# Reading a minibinder's interface with a DUF4326 protein

The surface covered by the binder had two characters: a helical patch of alanine, valine and leucine, and neighbouring loops that presented charged arginines. It belonged to a DUF4326 domain-containing protein from Actinomycetes, and the sequence used may represent just one domain. The binder was a 70-residue design with three helices.

Target sequence: MTPARRVQRRRRRGWRKPPGAIIVDRTSRYGNPFTVAAALATGAATTVAEAHQWCRDRYRQWLVGADPRDADVMVVGRTAFDRRWVRAHLHHLRGRTLCCSCPPRLACHADVLADLAERPPATTAGAGHASR

Starting binder: NLARRYIKFFYELAAMDEEFEDAVAPVFAKYGKAGGSLSEEQLLEMMKELMKIYEKYKKEREEDEEDDDQ

The two are predicted to dock like this:
């Protein structure tokens, strides 16, 4: 049996993080700074499911640098999220179960992290003359 | 306005706590459909819905904060 790629973190008696799993909710540096609450408050999304989709897609765009106007560091409440750190630590997520608070059937930035962590690193080769 | 102050607090809590955010998201979606401007009656109803969720959230947090061998 293959362990689940994504597991919902629960706050209830008896729940424990699966061995070797990595927390990627907003208590982690891998957290998503684009919040469901903000998507609903600004009208970027009108349903909860749409908000989760919007947040996942926005996280991907931010992390991969699709919009050059995006900042490297996003602040939510008192927590800063730095996409440069996430990029540098994607390799730690390879093959690991990722724990977030998102309901299992809803979109989650964990799926973006998993997708990017499993990609081969080859497309950035050749920089810096021979070494990049 | 007291209702607005409570709603702001709940919004800020949701930003810092994803479990709370998921619990209150349906309420934010319900009242967000009004295009952002809510009557005093709507604000009061929104606050009451959020308060009920918050009370349940606090109870669950207290259970999760029981001593871990302290």
């Amino acid at each position: 049996m293959t362990p689940a790629r994504r597991v919902q973190r629960r706050r209830r008696r008896g729940w424990r993080k699966p061995p070797g799993a990595i927390i990627v909710d907003r208590t982690s540096r891998y957290g998503n700074p684009f919040t469901v609450a903000a998507a609903l408050a600004t009208g970027a999304a009108t349903t909860v499911a749409e908000a989760h989709q919007w947040c996942r897609d926005r996280y991907r765009q931010w992390l991969v640098g699709a919009d050059p106007r995006d900042a490297d560091v996003m602040v939510v409440g008192r927590t800063a999220f730095d996409r440069r750190w996430v990029r540098a630590h994607l390799h730690h997520l390879r093959g690991r179960t990722l724990c977030c608070s998102c309901p299992p059937r809803l979109a989650c930035h964990a799926d973006v992290l998993a997708d990017l962590a499993e990609r081969p690193p080859a497309t950035t080769a050749g920089a810096g003359h021979a070494s990049r | 306005n007291l209702a607005r102050r409570y709603i702001k607090f709940f919004y800020e809590l949701a930003a810092m706590d994803e479990e709370f955010e998921d619990a209150v998201a349906p309420v934010f979606a319900k009242y967000g459909k009004a295009g952002g401007s809510l009557s005093e009656e709507q604000l009061l109803e929104m606050m009451k819905e959020l308060m009920k969720i918050y009370e349940k959230y606090k109870k669950e947090r207290e259970e999760d904060e029981e001593d871990d061998d302290q």

All structures and binding effects described here were predicted by computer, and none was measured in a laboratory. Each variant was made from, and compared with, the best design up to that point, called the parent sequence.

## The second helix and the turn before it

The first variant carried Ala29Tyr, in the binder's second helix, where the alanine rested against target Leu40. Predicted affinity fell sharply. The complex could no longer be modelled reliably, so no new contacts could be read. A tyrosine ring may simply have been too large for a spot where the helix lay close to the target.

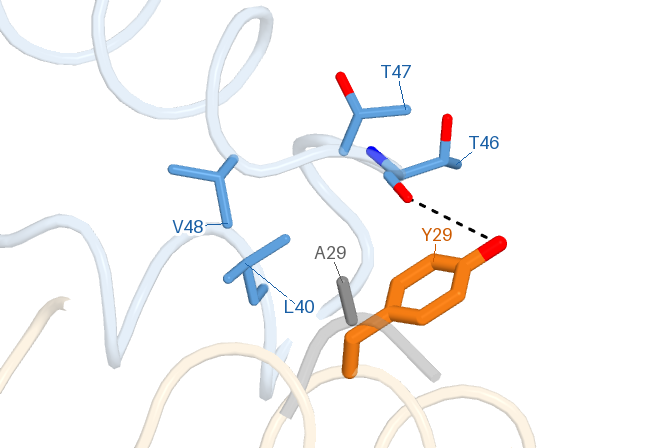
Binder Ala29Tyr near target Leu40, Thr47 and Val48, with the old side chain in gray, the new one in orange and target residues in blue, as in all close-ups. In every panel, a dashed line is a polar contact in that particular model; the discussion ignores those that don't recur across predictions.

The next combined Ala14Gly, Glu18Leu, Phe28Lys and Ala29Ser. Binder Ala14 made a backbone hydrogen bond to target Arg26, and Glu18 formed a salt bridge with that arginine and a hydrogen bond to its backbone, despite the like charge of target Asp25 nearby. Binder Phe28 lay against target Ala37 and Leu40, and Ala29 against Leu40. This variant was predicted to bind far more weakly. Its position on the target was uncertain, and no single mutation could be blamed, but it plausibly suffered from both losing a charge pair and bringing polar groups to a hydrophobic patch.

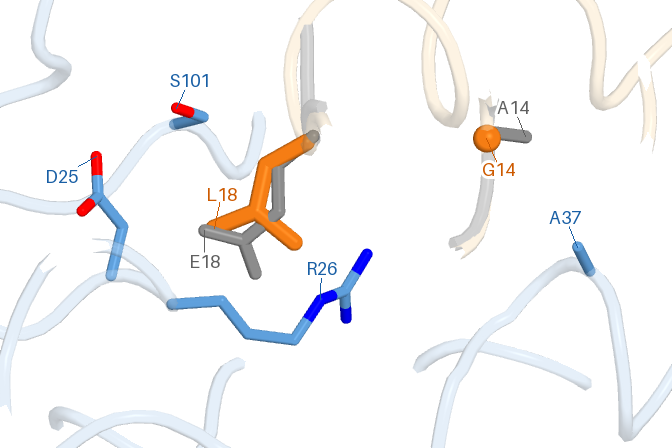
Binder Glu18Leu and Ala14Gly near target Asp25, Arg26 and Ala37, with the variant overlaid on the earlier design's pose.

Met16Phe and Phe28Asp changed a first-helix methionine that had no lasting contact with the target, and the ring that covered target Ala37 and Leu40. A large decrease in predicted affinity followed, with no dependable binding mode. The aspartate was the likelier cause, since burying a carboxylate against nonpolar groups is costly, although Phe16 could have disturbed the binder's fold.

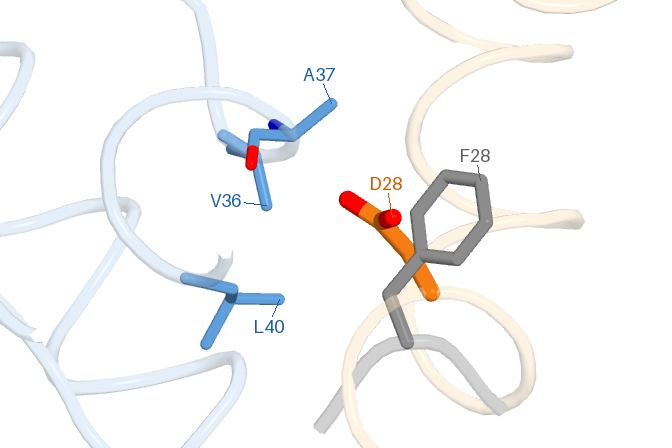
Binder Phe28Asp beside target Val36, Ala37 and Leu40.

Glu19Pro replaced a residue near the start of the second helix that lay along target Arg11, forming a salt bridge with it and a hydrogen bond to its backbone. Predicted binding was much weaker, and the binder found no convincing placement. Proline offers neither a charge nor a backbone NH, so it may have both released the arginine and distorted the helix.

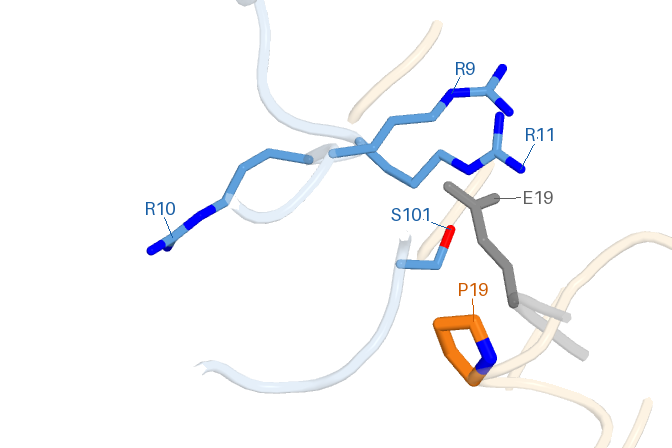
Binder Glu19Pro near target Arg9, Arg10, Arg11 and Ser101.

Ala14Trp came together with Glu21Gln. The alanine's backbone bonded to target Arg26, while binder Glu21 formed a salt bridge with Arg26 and nestled against target Val36 and Ala37, hydrogen bonding to their backbone. Predicted affinity dropped steeply, leaving no trustworthy complex. Glutamine keeps glutamate's shape but cannot form its salt bridge, and tryptophan may have crowded the site; either could have been responsible.

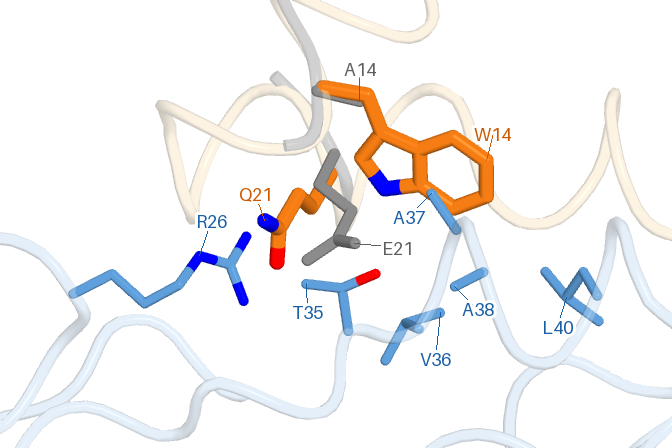
Binder Glu21Gln and Ala14Trp near target Arg26, Thr35, Val36 and Ala37, with the variant superimposed on the earlier design's pose.

Asp22Leu removed a hydrogen bond between the binder's second helix and target His52. The variant was predicted to bind more tightly and became the parent sequence. Leucine settled against target Ser101 and Pro103 instead. An uncharged side chain able to cover the proline ring apparently suited this spot better than a short, strongly hydrated acid.

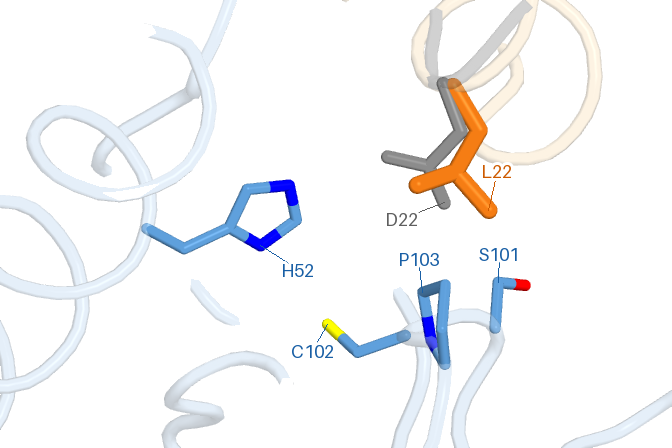
Binder Asp22Leu among target His52, Ser101, Cys102 and Pro103.

## The target's arginine loops and their surroundings

Asp64Glu lengthened an acidic residue in the binder's third helix that touched target Arg12. Predicted affinity was essentially unchanged, and the parent was kept. The glutamate lay against target Arg11 and formed a salt bridge with it. An exposed charge pair competes with water, which may explain why the new bond added so little.

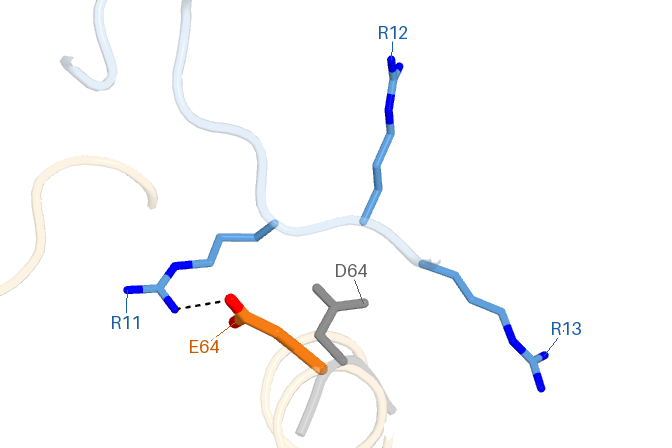
Binder Asp64Glu beside target Arg11, Arg12 and Arg13.

Tyr11Ala, Glu19Asp, Leu22Ile and Asp69Thr were introduced together. In the parent, binder Tyr11 spread over target Ala37, Ala38 and Ala41, Glu19 touched target Arg11 and bonded to its backbone, Leu22 met target Ser101 and Pro103, and Asp69 had no regular partner. The combination was predicted to bind much more weakly.

Binder Asp19 formed a salt bridge with target Arg11, Ile22 kept leucine's partners, and Thr69 stayed free. Binder Ala11, however, only grazed target Ala37. Elsewhere, binder Phe28 lost that same alanine and Ala29 gained target Thr47. Removing the tyrosine was the most plausible cause, because a flat patch of alanines needs a broad side chain to cover it, but this mutation was not tested alone.

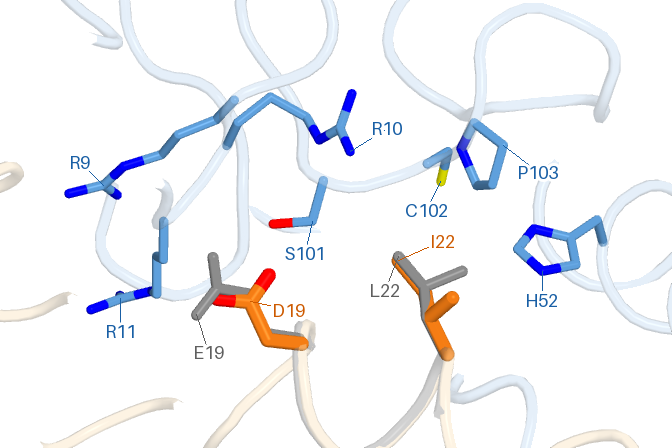
Binder Leu22Ile and Glu19Asp with target Arg11, His52, Ser101 and Pro103.

Ala14Pro and Ala15Val altered the end of the binder's first helix, where both alanines made backbone hydrogen bonds to target Arg26. Predicted affinity decreased greatly, and no reliable complex emerged. Proline and beta-branched valine are both less comfortable in a helix than alanine, so they may have displaced the backbone that held the arginine.

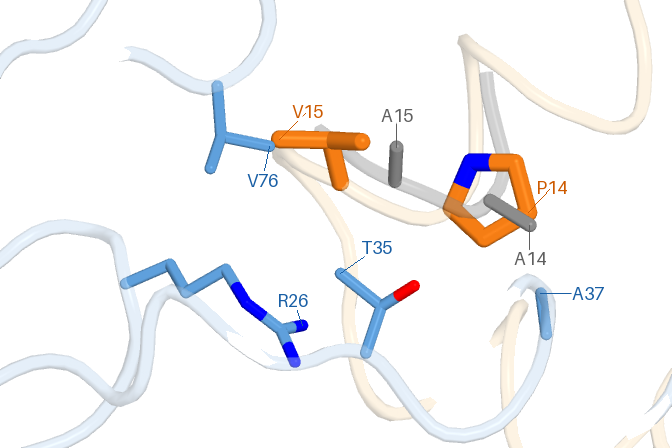
Binder Ala15Val and Ala14Pro near target Arg26, Thr35, Ala37 and Val76.

Glu21Ala and Asp64Tyr removed the binder carboxylate that joined target Arg26 to the backbone of Val36 and Ala37, along with the one beside target Arg12. The prediction was for far weaker binding, with the binder's placement unresolved. Alanine could make none of Glu21's side-chain bonds, which made it the stronger suspect, though the tyrosine may have contributed.

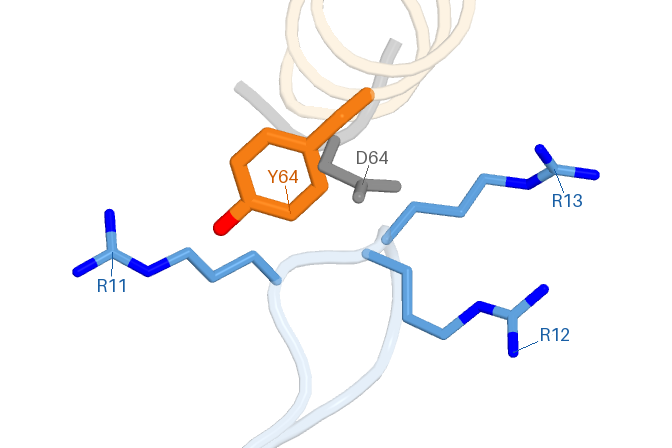
Binder Asp64Tyr next to target Arg11, Arg12 and Arg13.

## Along the target's helical patch

Ala25Val enlarged a second-helix residue that touched target Val48, and was accompanied by Asp64Glu, at the position beside target Arg12. Predicted affinity decreased. Binder Val25 reached target Val36, Ala37 and Leu40 as well as Val48, but binder Pro26 lost Val48. Glu64 only brushed target Arg11 and Arg13, while binder Asp67 gained a salt bridge with Arg13. Because Asp64Glu alone had been neutral, the valine was probably responsible, perhaps by wedging the helix away. Touching more residues did not mean fitting better.

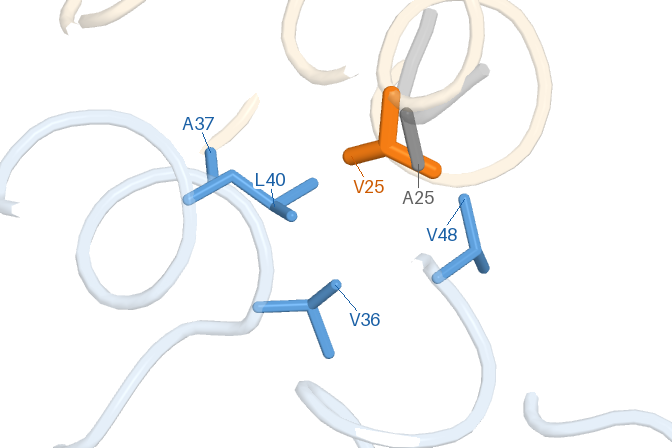
Binder Ala25Val among target Val36, Ala37, Leu40 and Val48.

Another variant joined Ala15Gln, Glu19Asp, Gly35Val and Asp68Gln. Binder Ala15 bonded through its backbone to target Arg26, and Glu19 to the backbone of target Arg11. Neither Gly35, in a binder loop, nor Asp68, in the third helix, touched the target consistently. Predicted affinity increased, and all four mutations passed into the parent sequence.

Binder Gln15 kept the backbone bond, added a hydrogen bond to target Thr35, and lay against Thr35 and Val76. Asp19 exchanged the bond to Arg11's backbone for a salt bridge, while binder Val35 and Gln68 remained unengaged. Binder Lys33 also gained target Gly43, Asp67 paired with target Arg13, and Phe28 lost target Ala37. Glutamine's reach offered an appealing explanation, but its share could not be separated from the others.

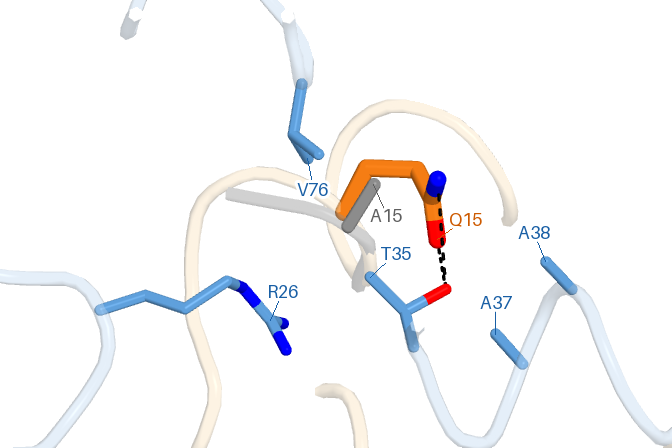
Binder Ala15Gln with target Arg26, Thr35, Ala37 and Val76.

Ala14Ile, Gln15Ser, Asp19Thr and Lys33His came next. In the parent, binder Ala14 and Gln15 held target Arg26 through their backbone, and Gln15 also engaged target Thr35 and Val76. Binder Asp19 paired with target Arg11, and Lys33 touched target Gly43. Modelled binding weakened considerably.

The backbone bonds to Arg26 survived, but binder Ser15 lost Thr35 and Thr19 touched Arg11 without a salt bridge. Binder His33 made a backbone hydrogen bond with target Leu40. Ile14 reached target Ala37, while binder Tyr11 lost target Ala37 and Ala38, and Glu18 lost target Ser101. The isoleucine may have pushed the tyrosine aside, compounding the loss of polar bonds.

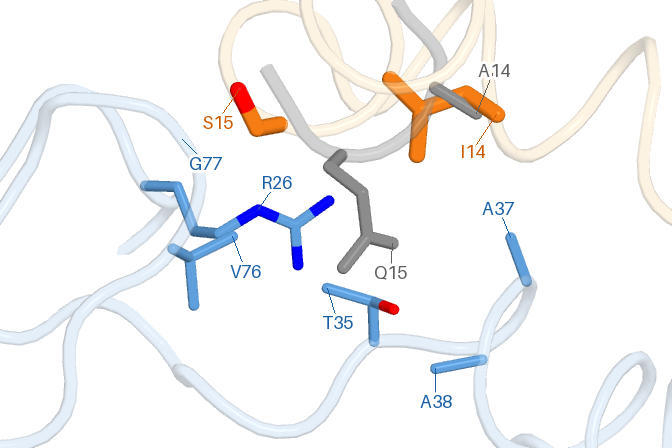
Binder Gln15Ser and Ala14Ile near target Arg26, Thr35, Ala37, Ala38 and Val76.

## The target-facing side of the second helix

Glu18Asp shortened the binder residue that bonded to target Arg26 and lay against Asp25 and Ser101, while Ala25Tyr enlarged the one facing target Val48. Predicted affinity was far lower, and the complex could not be placed with confidence. Aspartate may have fallen short of the arginine while still being repelled by target Asp25, and tyrosine probably overfilled a space where even valine had seemed too large.

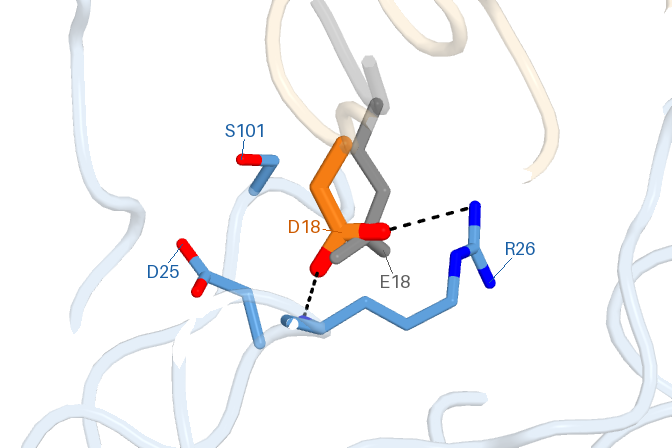
Binder Glu18Asp beside target Asp25, Arg26 and Ser101.

Pro26Met and Phe28Val changed the binder's contacts with target Val48 and Leu40, respectively. This pair was predicted to bind much more weakly and gave no credible arrangement. Valine may have been too short to replace the ring, and removing a proline could have reshaped the helix.

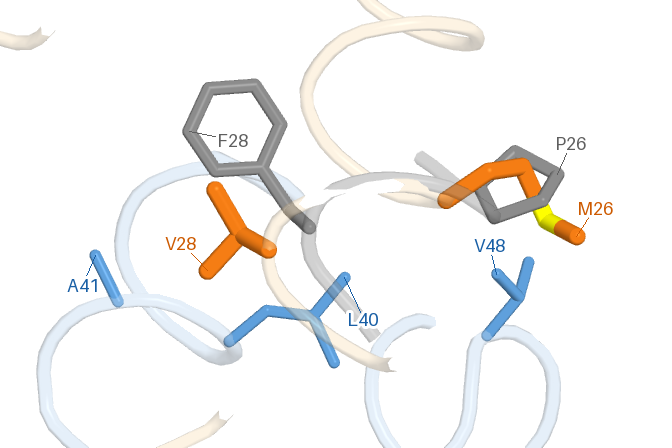
Binder Phe28Val and Pro26Met near target Leu40, Ala41 and Val48.

Leu22Gln was paired with Ala34Pro. The leucine now touched only target Pro103, and the alanine, in the loop after the second helix, had no stable contact. Tighter binding was predicted, and this variant became the parent sequence.

Binder Gln22 stayed against Pro103 and added a hydrogen bond to the backbone of target Ser101, so the position evidently did not demand a hydrophobic residue. Pro34 met target Thr42 and Gly43. Binder Val35 and Phe28 both reached target Ala41, with Val35 also making a backbone-to-backbone hydrogen bond there, while binder Pro26 lost target Val48 and Lys33 lost Gly43. Proline may have stiffened the loop in a useful shape, though either mutation could have supplied the gain.

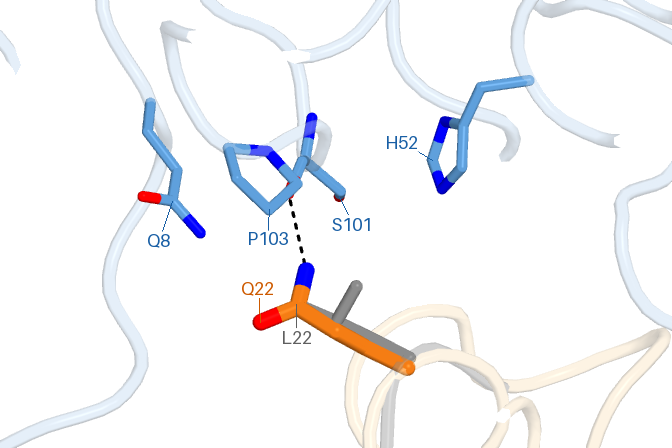
Binder Leu22Gln with target Gln8, His52, Ser101 and Pro103.

Glu21Ile put a branched hydrocarbon in place of the binder carboxylate that engaged target Arg26 and the backbone of Val36 and Ala37. Predicted affinity decreased sharply, with no reliable complex to inspect. This single mutation showed the glutamate's importance most directly. Like the earlier glutamine and alanine, isoleucine lacked the negative charge that probably satisfied both the arginine and the backbone NH groups.

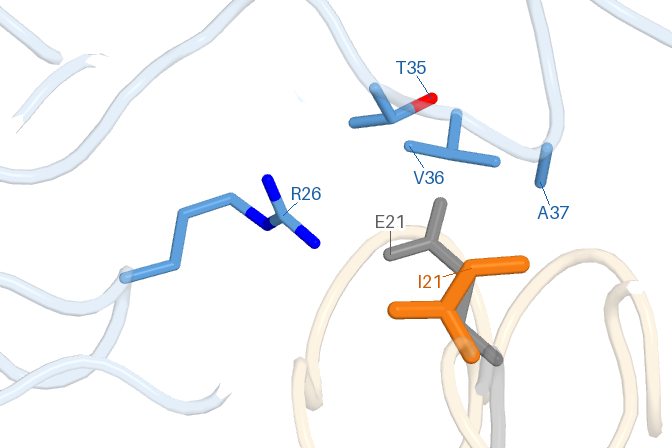
Binder Glu21Ile near target Arg26, Thr35, Val36 and Ala37.

## What the target asks of a binder

The best design overall was the variant that introduced Leu22Gln and Ala34Pro. Relative to the start, it carried Ala15Gln, Glu19Asp, Asp22Gln, Ala34Pro, Gly35Val and Asp68Gln. It was predicted to bind far more tightly than the starting binder, and its interface was modelled with confidence.

Final binder: NLARRYIKFFYELAQMDEDFEQAVAPVFAKYGKPVGSLSEEQLLEMMKELMKIYEKYKKEREEDEEDQDQ

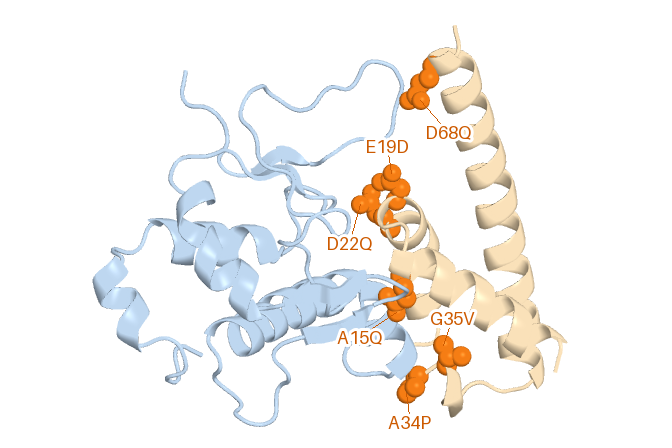
The whole final complex, with the target in pale blue, the binder in pale orange and side chains that differ from the start as orange spheres.

The predictions favored a binder organized around target Arg26, with glutamate at binder position 21, glutamate at 18 and an undisturbed backbone at 14 and 15. They also favored an acid at 19 facing target Arg11, and aromatic rings at 11 and 28 covering the helical patch from target Ala37 to Ala41. Alanine was preferred at binder positions 14, 25 and 29, where space appeared limited.

Around that core, the better designs had glutamine at 15 reaching target Thr35, an uncharged leucine or glutamine at 22 beside target Pro103, and a Pro34–Val35 loop against target Ala41 to Gly43. Many of these preferences came from combined mutations and were less certain than those at 21, 22, 19 and 29, which were also tested singly. The predictions argued against removing the acids around Arg26, placing charge on the hydrophobic patch, shrinking the aromatic rings, enlarging the close-fitting alanines, or putting proline at 14 or 19.